Minibinder mutants against a bacterial semialdehyde dehydrogenase dimerisation domain-containing protein

The most distinctive residue of this site is a glutamate that sits in a strand among mostly hydrophobic and small neighbours, so a binder has to satisfy a charge in the middle of a largely greasy surface. The target is the semialdehyde dehydrogenase dimerisation domain-containing protein from Bacteria, and the binder is a 65-residue minibinder. Structures and outcomes alike are computed here; nothing has been measured.

Target sequence: MMDELEEQTEAIAAGKKPTVAATSHQLAYNVIPGGWKPDADGYNEEEMKLVHETRKILHDPNLPIAATCVRVPVPIGHSESVLIETEKKISVGEARLVLGEAPGVMVEDDPYAKIYPTPLHVAGRDEVYVGRIRDDISSDRGLMLWMVSDNLRKGAALNAVQIAEHALDMGVL
Starting binder sequence: SRRLRRLRRVAAAVVRHVQALRAAHERVRGDGDPSAAIFLVPFRVDGENGDPDDRVDVRLRVVVV

The two are predicted to dock like this:
């Protein structure tokens, strides 16, 4: 899959026709909302694996969760767009205060000065970085933000989750 | 304040859930498979001392790249 993406990218850059062999569609400069075996409910095996794996990691076999999985020409990610909707509105100011206090979390958020976290900036750091904190303009109760952390298996993302869980057990109990 | 403690619990839970979604995505996609995942995850953050008036229902939509 990655070799095919690299070949397609090089072929297109050289003005050549890319080869589509390992996938059903050209991935370079494209988005493919499938390629995994579908099920009777209209989901696919990758999406259901994501559901099951999330439940395992959270130790919550009954967690309500749905996923959409797509193939994208992005070899290395580490970023999340997050919409948070709560019964009672959380203001941007409240969110900045609480996230800024959270262990293992850093707020980098001033888009007018072009300050927001990116994978390159965050690489090698232990914290989860949050920026682009703003109201969801489609809802009276939504908050949107961007999260970035270094994707090392023993590194920052796992550490941030452990720190947040420890704070719940200790600081507010 | 009680409201501030509640918001701290929500923030911690959101971070925990988002990082679990990211970890699940990394485990499932395997090495070098370029994909993104879009999640909808409703969950509940329990109140202090089990107080039902202090709990928060949360709905997350998360795009992991």
């Amino acid at each position: 899959m990655m070799d095919e993406l690299e070949e397609q990218t090089e072929a297109i850059a050289a003005g050549k026709k890319p080869t589509v062999a390992a996938t059903s569609h050209q991935l370079a400069y494209n988005v493919i909302p499938g390629g995994w075996k579908p099920d009777a409910d209209g989901y696919n095996e990758e999406e259901m694996k994501l559901v099951h794996e999330t439940r395992k990691i959270l130790h919550d076999p009954n967690l309500p969760i749905a996923a959409t999985c797509v193939r994208v020409p992005v070899p290395i990610g580490h970023s999340e767009s997050v919409l948070i909707e709560t019964e009672k509105k959380i203001s941007v100011g409240e969110a900045r205060l609480v996230l800024g206090e959270a262990p293992g979390v850093m707020v980098e958020d001033d888009p007018y000065a072009k300050i927001y976290p990116t994978p390159l900036h965050v690489a090698g750091r232990d914290e989860v970085y949050v920026g682009r904190i703003r109201d969801d303009i489609s809802s009276d109760r939504g908050l949107m933000l961007w999260m970035v952390s270094d994707n090392l298996r023993k590194g920052a993302a796992l550490n941030a989750v452990q720190i947040a869980e420890h704070a719940l057990d200790m600081g507010v109990l | 304040s009680r409201r501030l403690r509640r918001l701290r619990r929500v923030a911690a839970a959101v971070v925990r859930h988002v990082q679990a979604l990211r970890a699940a995505h990394e485990r499932v996609r395997g090495d070098g498979d370029p994909s993104a995942a879009i999640f909808l995850v409703p969950f509940r953050v329990d109140g202090e001392n089990g107080d039902p008036d202090d709990r928060v229902d949360v709905r997350l939509r998360v795009v992991v790249v």

The glutamate is Glu80 of the target. In the starting design it meets Val18 and Arg22 from the binder's helix 1 and Val62 and Val64 from its strand 2. Helix 1 also runs along target helix residues such as Glu53, Leu58 and Glu94. Binder strand 1 pairs with the target strand around Ala66 to Val70, and binder strand 2 pairs with the one from Ser79 to Glu85. Each mutant below is compared with the template, meaning the best design so far; the first template is the starting design.

1. R3E, near the start of helix 1, leaves predicted affinity about where it was, and the template is kept. In the template, Arg3 forms a salt bridge with target Glu94 and its side chain hydrogen-bonds to the backbone of Lys89. Glu3 loses both and places a negative charge close to Glu94. Since so direct a swap of charge costs nothing overall, the salt bridge probably adds little to the prediction.

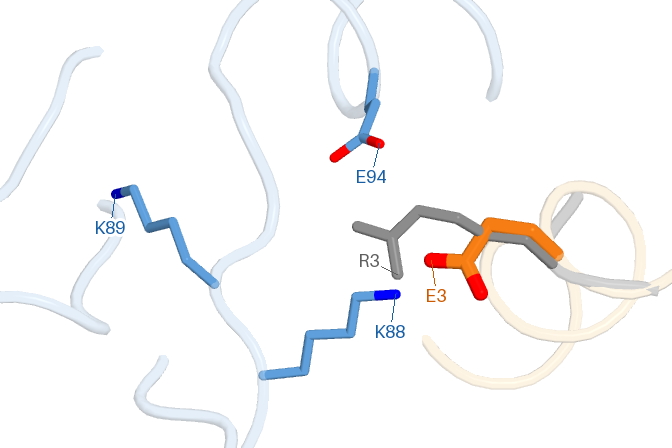
Close-up of R3E with target residues Lys88, Lys89 and Glu94; the old side chain is gray, the new one orange and the target blue. Throughout, dashed lines are the polar contacts of just the one model drawn; some don't hold up in repeat predictions, and the text doesn't count them.

2. R5Q, also in the first turns of helix 1, is predicted to destabilize the complex strongly, so the template stays. Neither Arg5 nor Gln5 has a steady contact with the target. The one recorded loss lies far along the helix, where binder Glu26 no longer contacts or hydrogen-bonds to target Asn151. These contacts do not explain so large a drop.

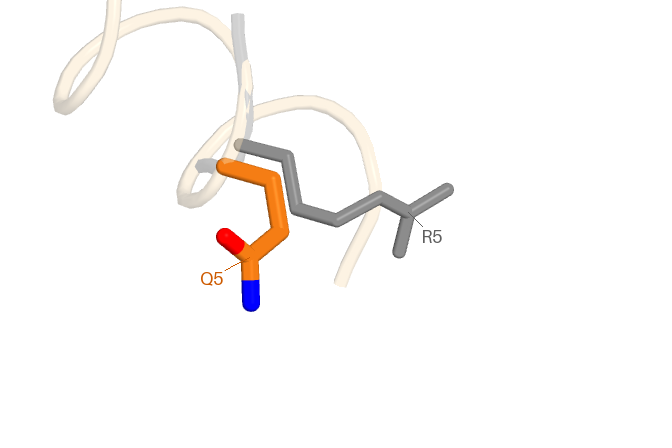
Close-up of R5Q, where no target residue is close enough to be drawn.

3. R29I+F39T+V56L changes the end of helix 1 and both strands. The mutant is a far poorer predicted binder, and the template is unchanged. In the template, Arg29 only grazes the target, Phe39 lies against Leu50, Ile65 and Ala67, and Val56 touches Thr86. The mutant's placement is too uncertain for new contacts to be read. Swapping an aromatic side chain for small, polar threonine in a hydrophobic patch may contribute, but the three mutations are not separated.

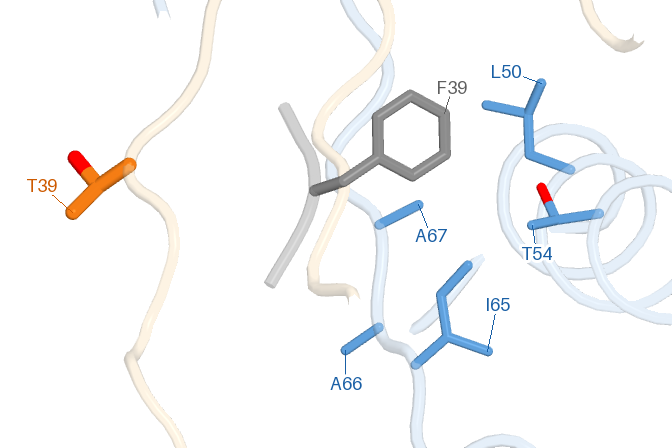
Close-up of F39T, laid onto the earlier design's pose, with target residues Leu50, Thr54, Ile65, Ala66 and Ala67.

4. V65Y, at the last residue of strand 2, ranks higher than the template and becomes the new template. Val65 touches target Val74 and pairs through its backbone with His78 and Ser79. Tyr65 keeps that pairing, gives up Val74, and rests against Ser79 and Trp146 instead. The larger aromatic side chain probably helps by reaching the tryptophan. Binder Gln19 also gains contact with target Val128.

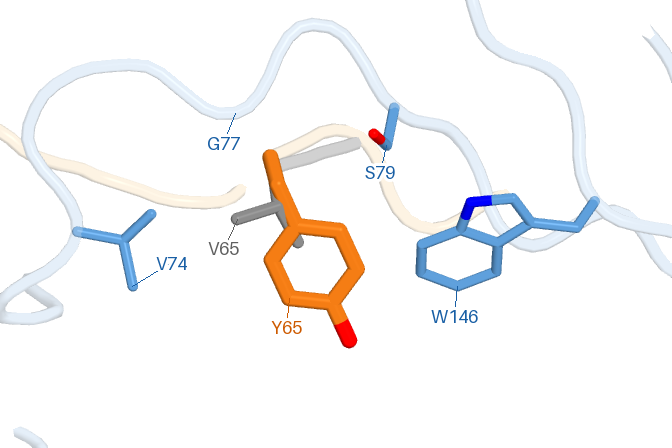
Close-up of V65Y with target residues Val74, Gly77, Ser79 and Trp146.

5. R6A+E26S+Y65V combines two helix 1 mutations with a return to valine at 65. It ranks far lower, and the template is kept. In the template, Arg6 has no steady target contact, Glu26 touches and hydrogen-bonds to target Asn151, and Tyr65 meets Ser79 and Trp146. No reliable pose emerges for the mutant. Val65 is compatible with a well-defined complex in the starting design, so R6A, E26S or the combination is probably involved as well.

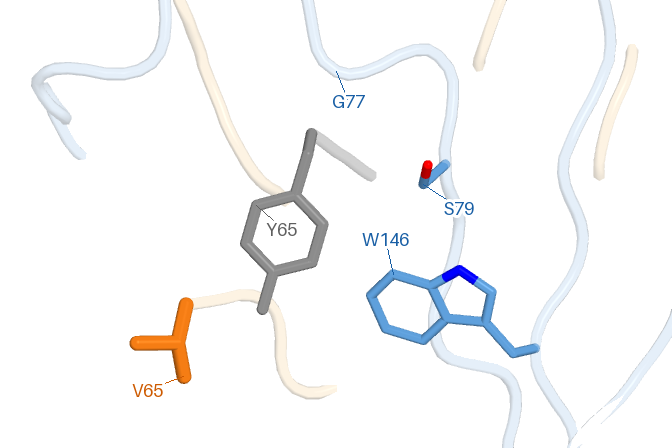
Close-up of Y65V, laid onto the earlier design's pose, with target residues Gly77, Ser79 and Trp146.

6. D33E+I38V+L40D spans the loop after helix 1 and strand 1. Its predicted affinity is much lower, and the template does not change. Glu33 keeps Asp33's salt bridge with target Arg71 but comes near Glu46, a like charge. Residues 38 and 40 keep their backbone hydrogen bonds with Thr68 and Ala66, while Val38 loses Ile38's side-chain contact with Thr68. Binder Gln19 also loses a hydrogen bond to Ser149. The trial does not show which mutation matters most.

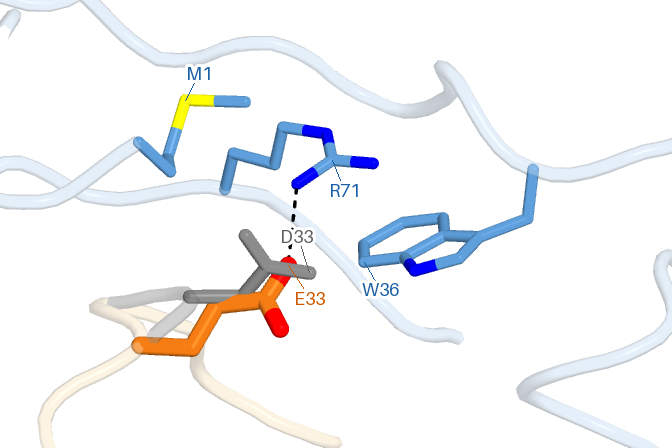
Close-up of D33E from the D33E+I38V+L40D mutant, with target residues Met1, Trp36 and Arg71.

7. D33E alone, in the loop, ranks level with the template, which is retained. The salt bridge with target Arg71 survives the change, although the longer acid again lies near Glu46. Keeping the negative charge opposite Arg71 is the likely reason for the even result. On its own, then, this mutation does not account for the large loss in trial 6.

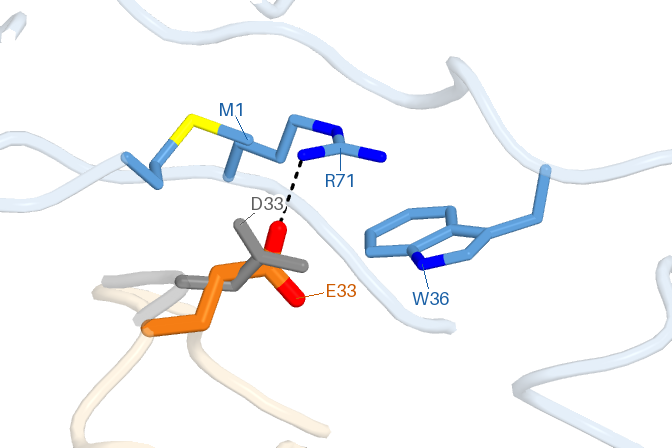
Close-up of D33E as a single mutation, with target residues Met1, Trp36 and Arg71.

8. L40D alone, in the middle of strand 1, is expected to reduce affinity, though less severely than the triple mutant of trial 6. The template stays. Both Leu40 and Asp40 pair through the backbone with target Ala66, and neither side chain has a recorded contact of its own. Gln19 again loses its hydrogen bond to Ser149. A charged side chain probably suits this strand position less well than a hydrophobic one.

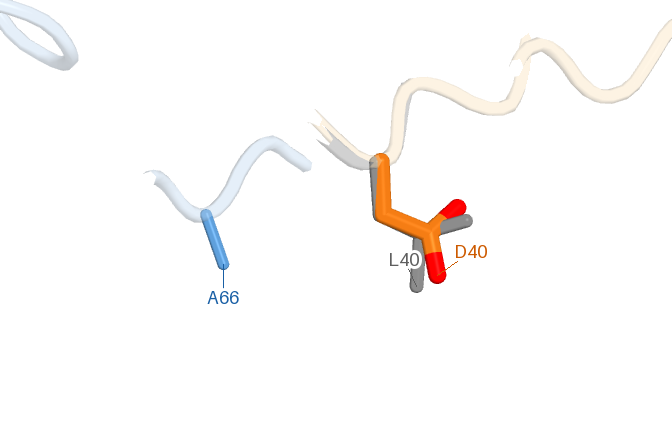
Close-up of L40D in the V65Y design, with target residue Ala66.

9. R22S+R29M+D33E alters the second half of helix 1 and the loop behind it. This mutant is a better predicted binder and is carried forward as the template. Arg22 touches His78, Glu80, Ser149 and Asn151, with hydrogen bonds to the last two; Ser22 keeps only a hydrogen bond to Glu80. Met29 gains contact with Trp36, Glu46 and Cys69, where Arg29 only brushed the surface. Glu33 keeps its salt bridge with Arg71 and adds a hydrogen bond to Trp36. D33E alone is neutral in trial 7, so the gain probably needs R22S, R29M or both, but they are not separated.

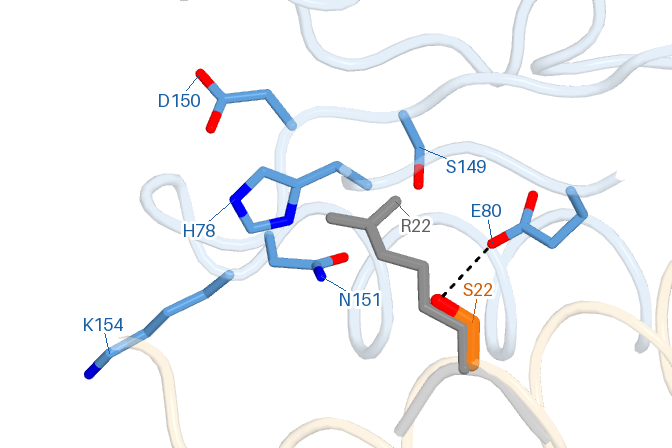
Close-up of R22S from the R22S+R29M+D33E mutant, with target residues His78, Glu80, Ser149, Asp150, Asn151 and Lys154.

10. L40D, now tried in the new template, is predicted to destabilize the complex strongly, and the template is kept. The backbone pairing with target Ala66 persists once more. Elsewhere, Arg16 loses its hydrogen bond to the backbone of Leu58, while Ser22 gains one to Lys154. As in trial 8, the likely problem is a charge in place of a hydrophobic side chain, though the contacts do not show why the loss is larger here.

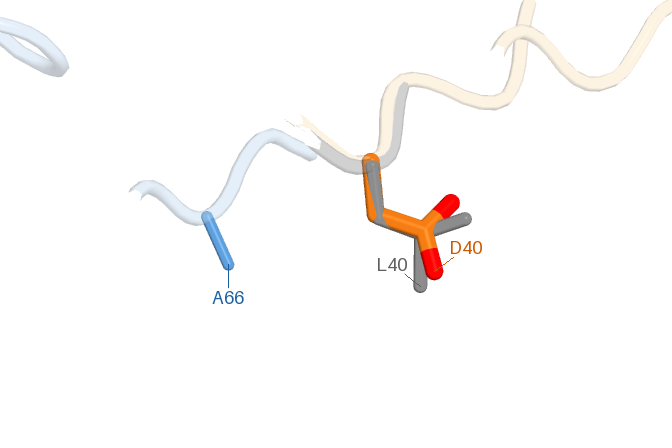
Close-up of L40D in the design carrying R22S, R29M and D33E, with target residue Ala66.

11. Q19P, in the middle of helix 1, ranks far below the template, which stays in place. Gln19 rests against target Val128, and Pro19 hardly reaches it. Binder Val15 also loses Met147, and Tyr65 loses its side-chain contact with Ser79. Proline tends to disrupt a helix when placed mid-way along it, which probably explains why the effect extends beyond residue 19.

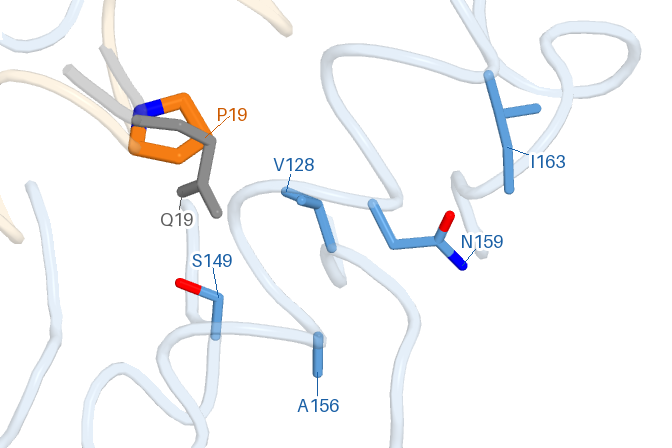
Close-up of Q19P with target residues Val128, Ser149, Ala156, Asn159 and Ile163.

12. V28A, near the end of helix 1, has lower predicted affinity, so the template remains. Val28 lies against target Lys49, Leu50 and Glu53; Ala28 keeps the first two and loses Glu53. Around it, Arg27 loses its packing with Glu53, Met29 loses Cys69 and Pro34 loses Met1, while Glu33 gains Met1. The smaller side chain probably fills this part of the interface less well.

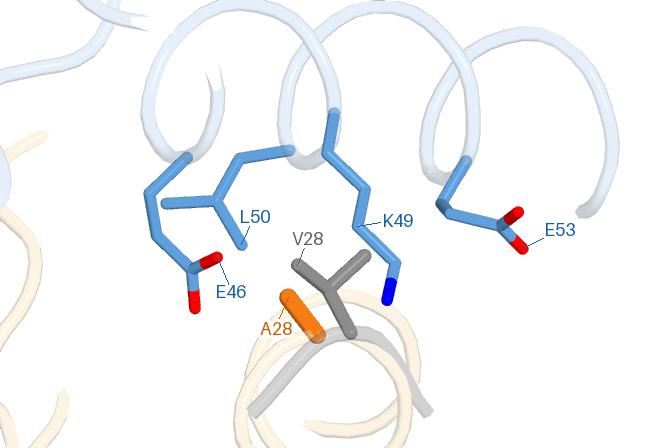
Close-up of V28A with target residues Glu46, Lys49, Leu50 and Glu53.

13. H17R+D31E+S35T touches helix 1, the loop and the start of strand 1. The mutant is a much poorer predicted binder, and the template is unchanged. His17 and Arg17 both contact target Leu58. Glu31 loses Asp31's glancing contact with Pro75, His78 and Leu152, whereas Thr35 gains firmer contact with Trp36 and Arg71. Arg16 loses its hydrogen bond to the backbone of Leu58. These mixed changes do not explain the size of the loss or single out a mutation.

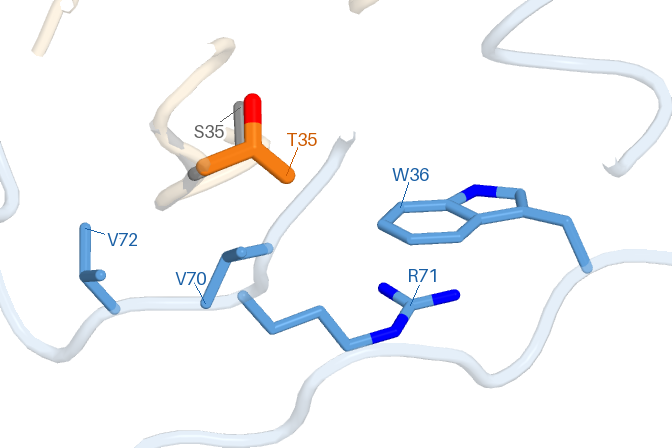
Close-up of S35T from the H17R+D31E+S35T mutant, with target residues Trp36, Val70, Arg71 and Val72.

14. P42R, toward the end of strand 1, is expected to enhance affinity and becomes the template. Pro42 only rests against target Pro64; Arg42 keeps that contact and adds a backbone hydrogen bond with the same residue. Proline's backbone is less able to hydrogen-bond than arginine's, so extending the strand pairing is a likely reason for the gain. It comes despite lost contacts from Val15 to Met147, Arg16 to Leu58 and the Tyr65 side chain to Ser79.

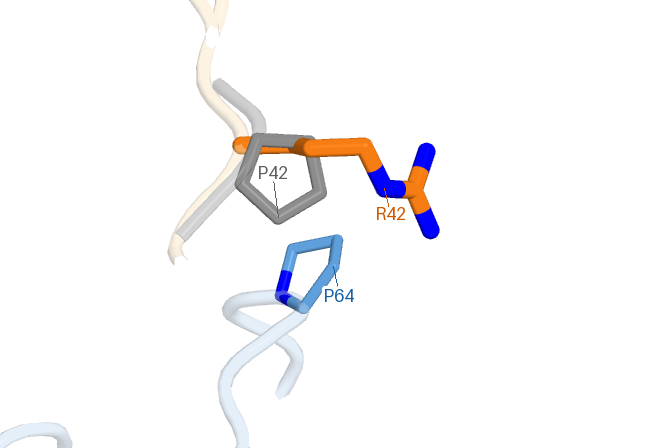
Close-up of P42R with target residue Pro64.

15. A36P+V41D+R59E mutates both strands and ranks far lower, leaving the template as it was. In the template, Ala36 pairs with target Val70 and touches Val72, Val41 lies against Leu63 and Ile65, and Arg59 forms both a backbone hydrogen bond and a salt bridge with Glu85. The mutant has no dependable pose to compare. Two added acids, one at a hydrophobic patch and one facing Glu85, are a plausible cause, but the trial does not isolate them from A36P.

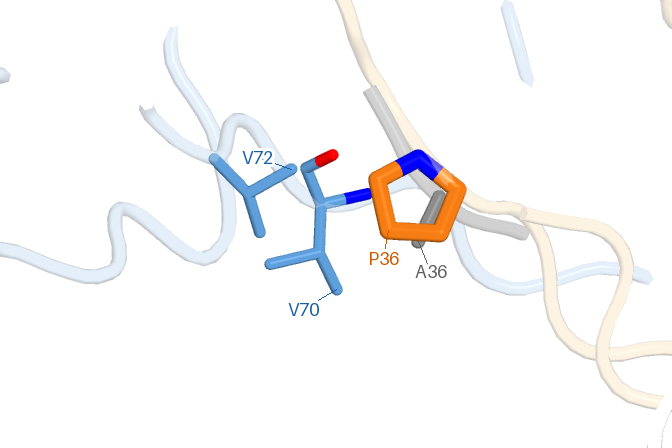
Close-up of A36P from the A36P+V41D+R59E mutant, with target residues Val70 and Val72.

16. F43W, beside Arg42 in strand 1, is a far poorer predicted binder, and the template stays. Phe43 just reaches target Leu63, while Trp43 makes fuller contact with Leu63 and Ile84. More contact therefore does not mean a better prediction here. The bulkier ring may be hard to accommodate, although the contacts do not prove it. Binder Arg6 also ends up near Lys88, another positive charge.

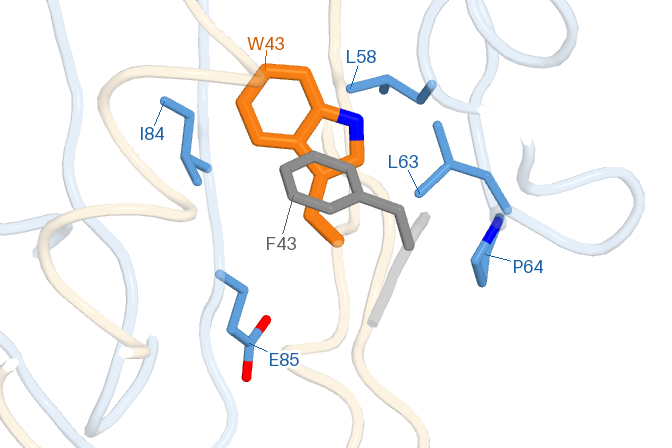
Close-up of F43W with target residues Leu58, Leu63, Pro64, Ile84 and Glu85.

17. V18A, in the middle of helix 1, makes almost no difference to predicted affinity, and the template is kept. Val18 touches target Glu80, Val82 and Met147, of which Ala18 retains only Met147. Ser22 loses its hydrogen bond to Glu80, while Arg16 regains one to the backbone of Leu58. These gains and losses may roughly cancel.

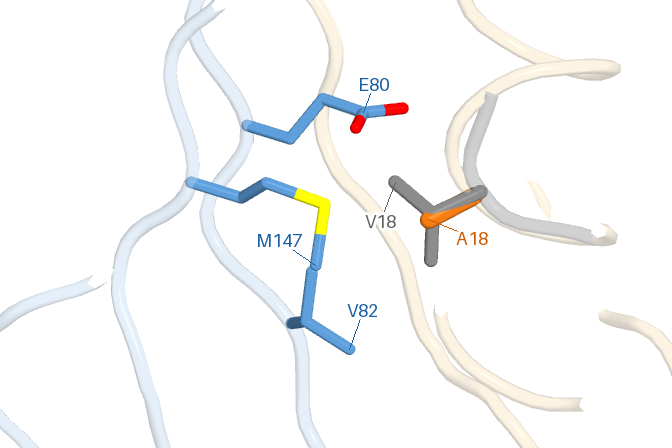
Close-up of V18A with target residues Glu80, Val82 and Met147.

18. R61K, in strand 2, is predicted to be neutral, so the template does not change. Lys61 keeps the backbone hydrogen bond and the side-chain contact with target Leu83, but loses Arg61's salt bridge with Glu85. The retained strand pairing probably matters more here than that one charge contact.

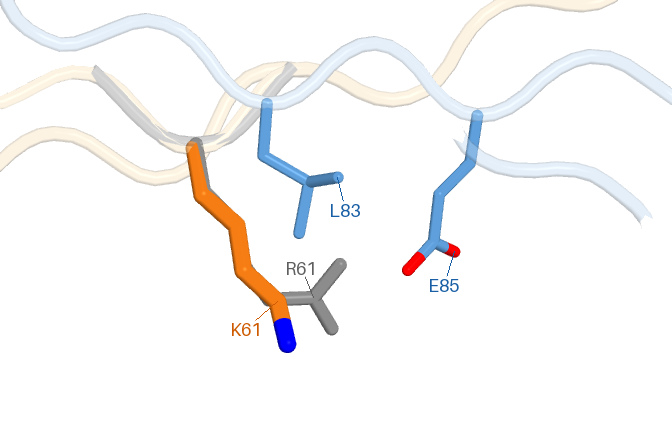
Close-up of R61K with target residues Leu83 and Glu85.

19. S35K+V58M+R59H, again across both strands, is predicted to destabilize the complex strongly, and the template is retained. Ser35 and Val58 touch the target only lightly, but Arg59 holds Glu85 by a backbone hydrogen bond and a salt bridge. No trustworthy pose is available for the mutant. Lysine at 35 would bring a positive charge near target Arg71, one possible contributor among three unseparated mutations.

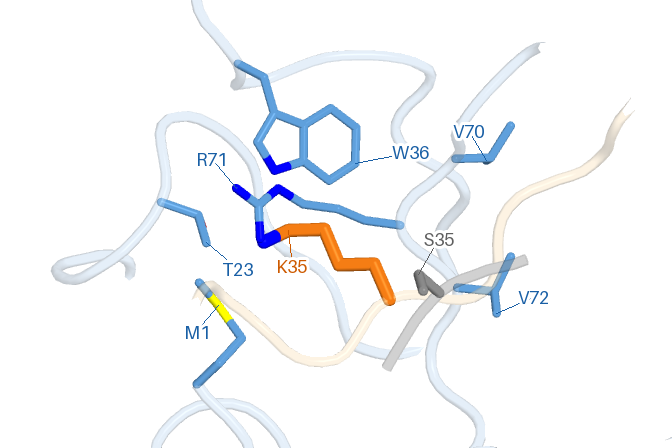
Close-up of S35K, laid onto the earlier design's pose, with target residues Met1, Thr23, Trp36, Val70, Arg71 and Val72.

The best design overall is the mutant from trial 14, which carries R22S+R29M+D33E+P42R+V65Y relative to the starting design. It is a far better predicted binder than that start.

Final binder sequence: SRRLRRLRRVAAAVVRHVQALSAAHERVMGDGEPSAAIFLVRFRVDGENGDPDDRVDVRLRVVVY

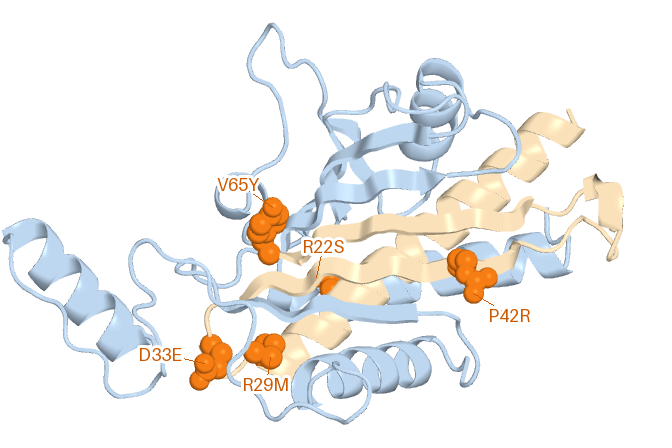
The whole final complex, with the target pale blue, the binder pale orange and the side chains that differ from the start shown as orange spheres.

What this target wants from a binder, as far as the predictions go, is two well-paired strands beside a closely packed helix. On strand 1, residues 36, 38, 40 and 42 pair with target Val70, Thr68, Ala66 and Pro64. The predictions favor leucine over aspartate at 40, in two templates, and arginine over proline at 42. Phenylalanine is favored over tryptophan at 43. Phe39 and Val41 cover hydrophobic target residues, but their replacements are tested only in combinations.

On strand 2, tyrosine is favored over valine at 65, where it can meet Trp146. Arginine at 59 and 61 suits Glu85, although lysine at 61 does equally well. Both mutants that change Arg59 do badly, but always with other mutations present.

On helix 1, valine is favored over alanine at 28, and proline is best avoided at 19. Arg5 is worth keeping even though its role is unexplained. Positions 3 and 18 are more forgiving, at least toward glutamate and alanine respectively. Serine at 22 and methionine at 29 are favored as a pair, together with Glu33, and their separate shares are unknown. In the loop, an acid at 33 suits Arg71, and aspartate and glutamate are equivalent when exchanged alone.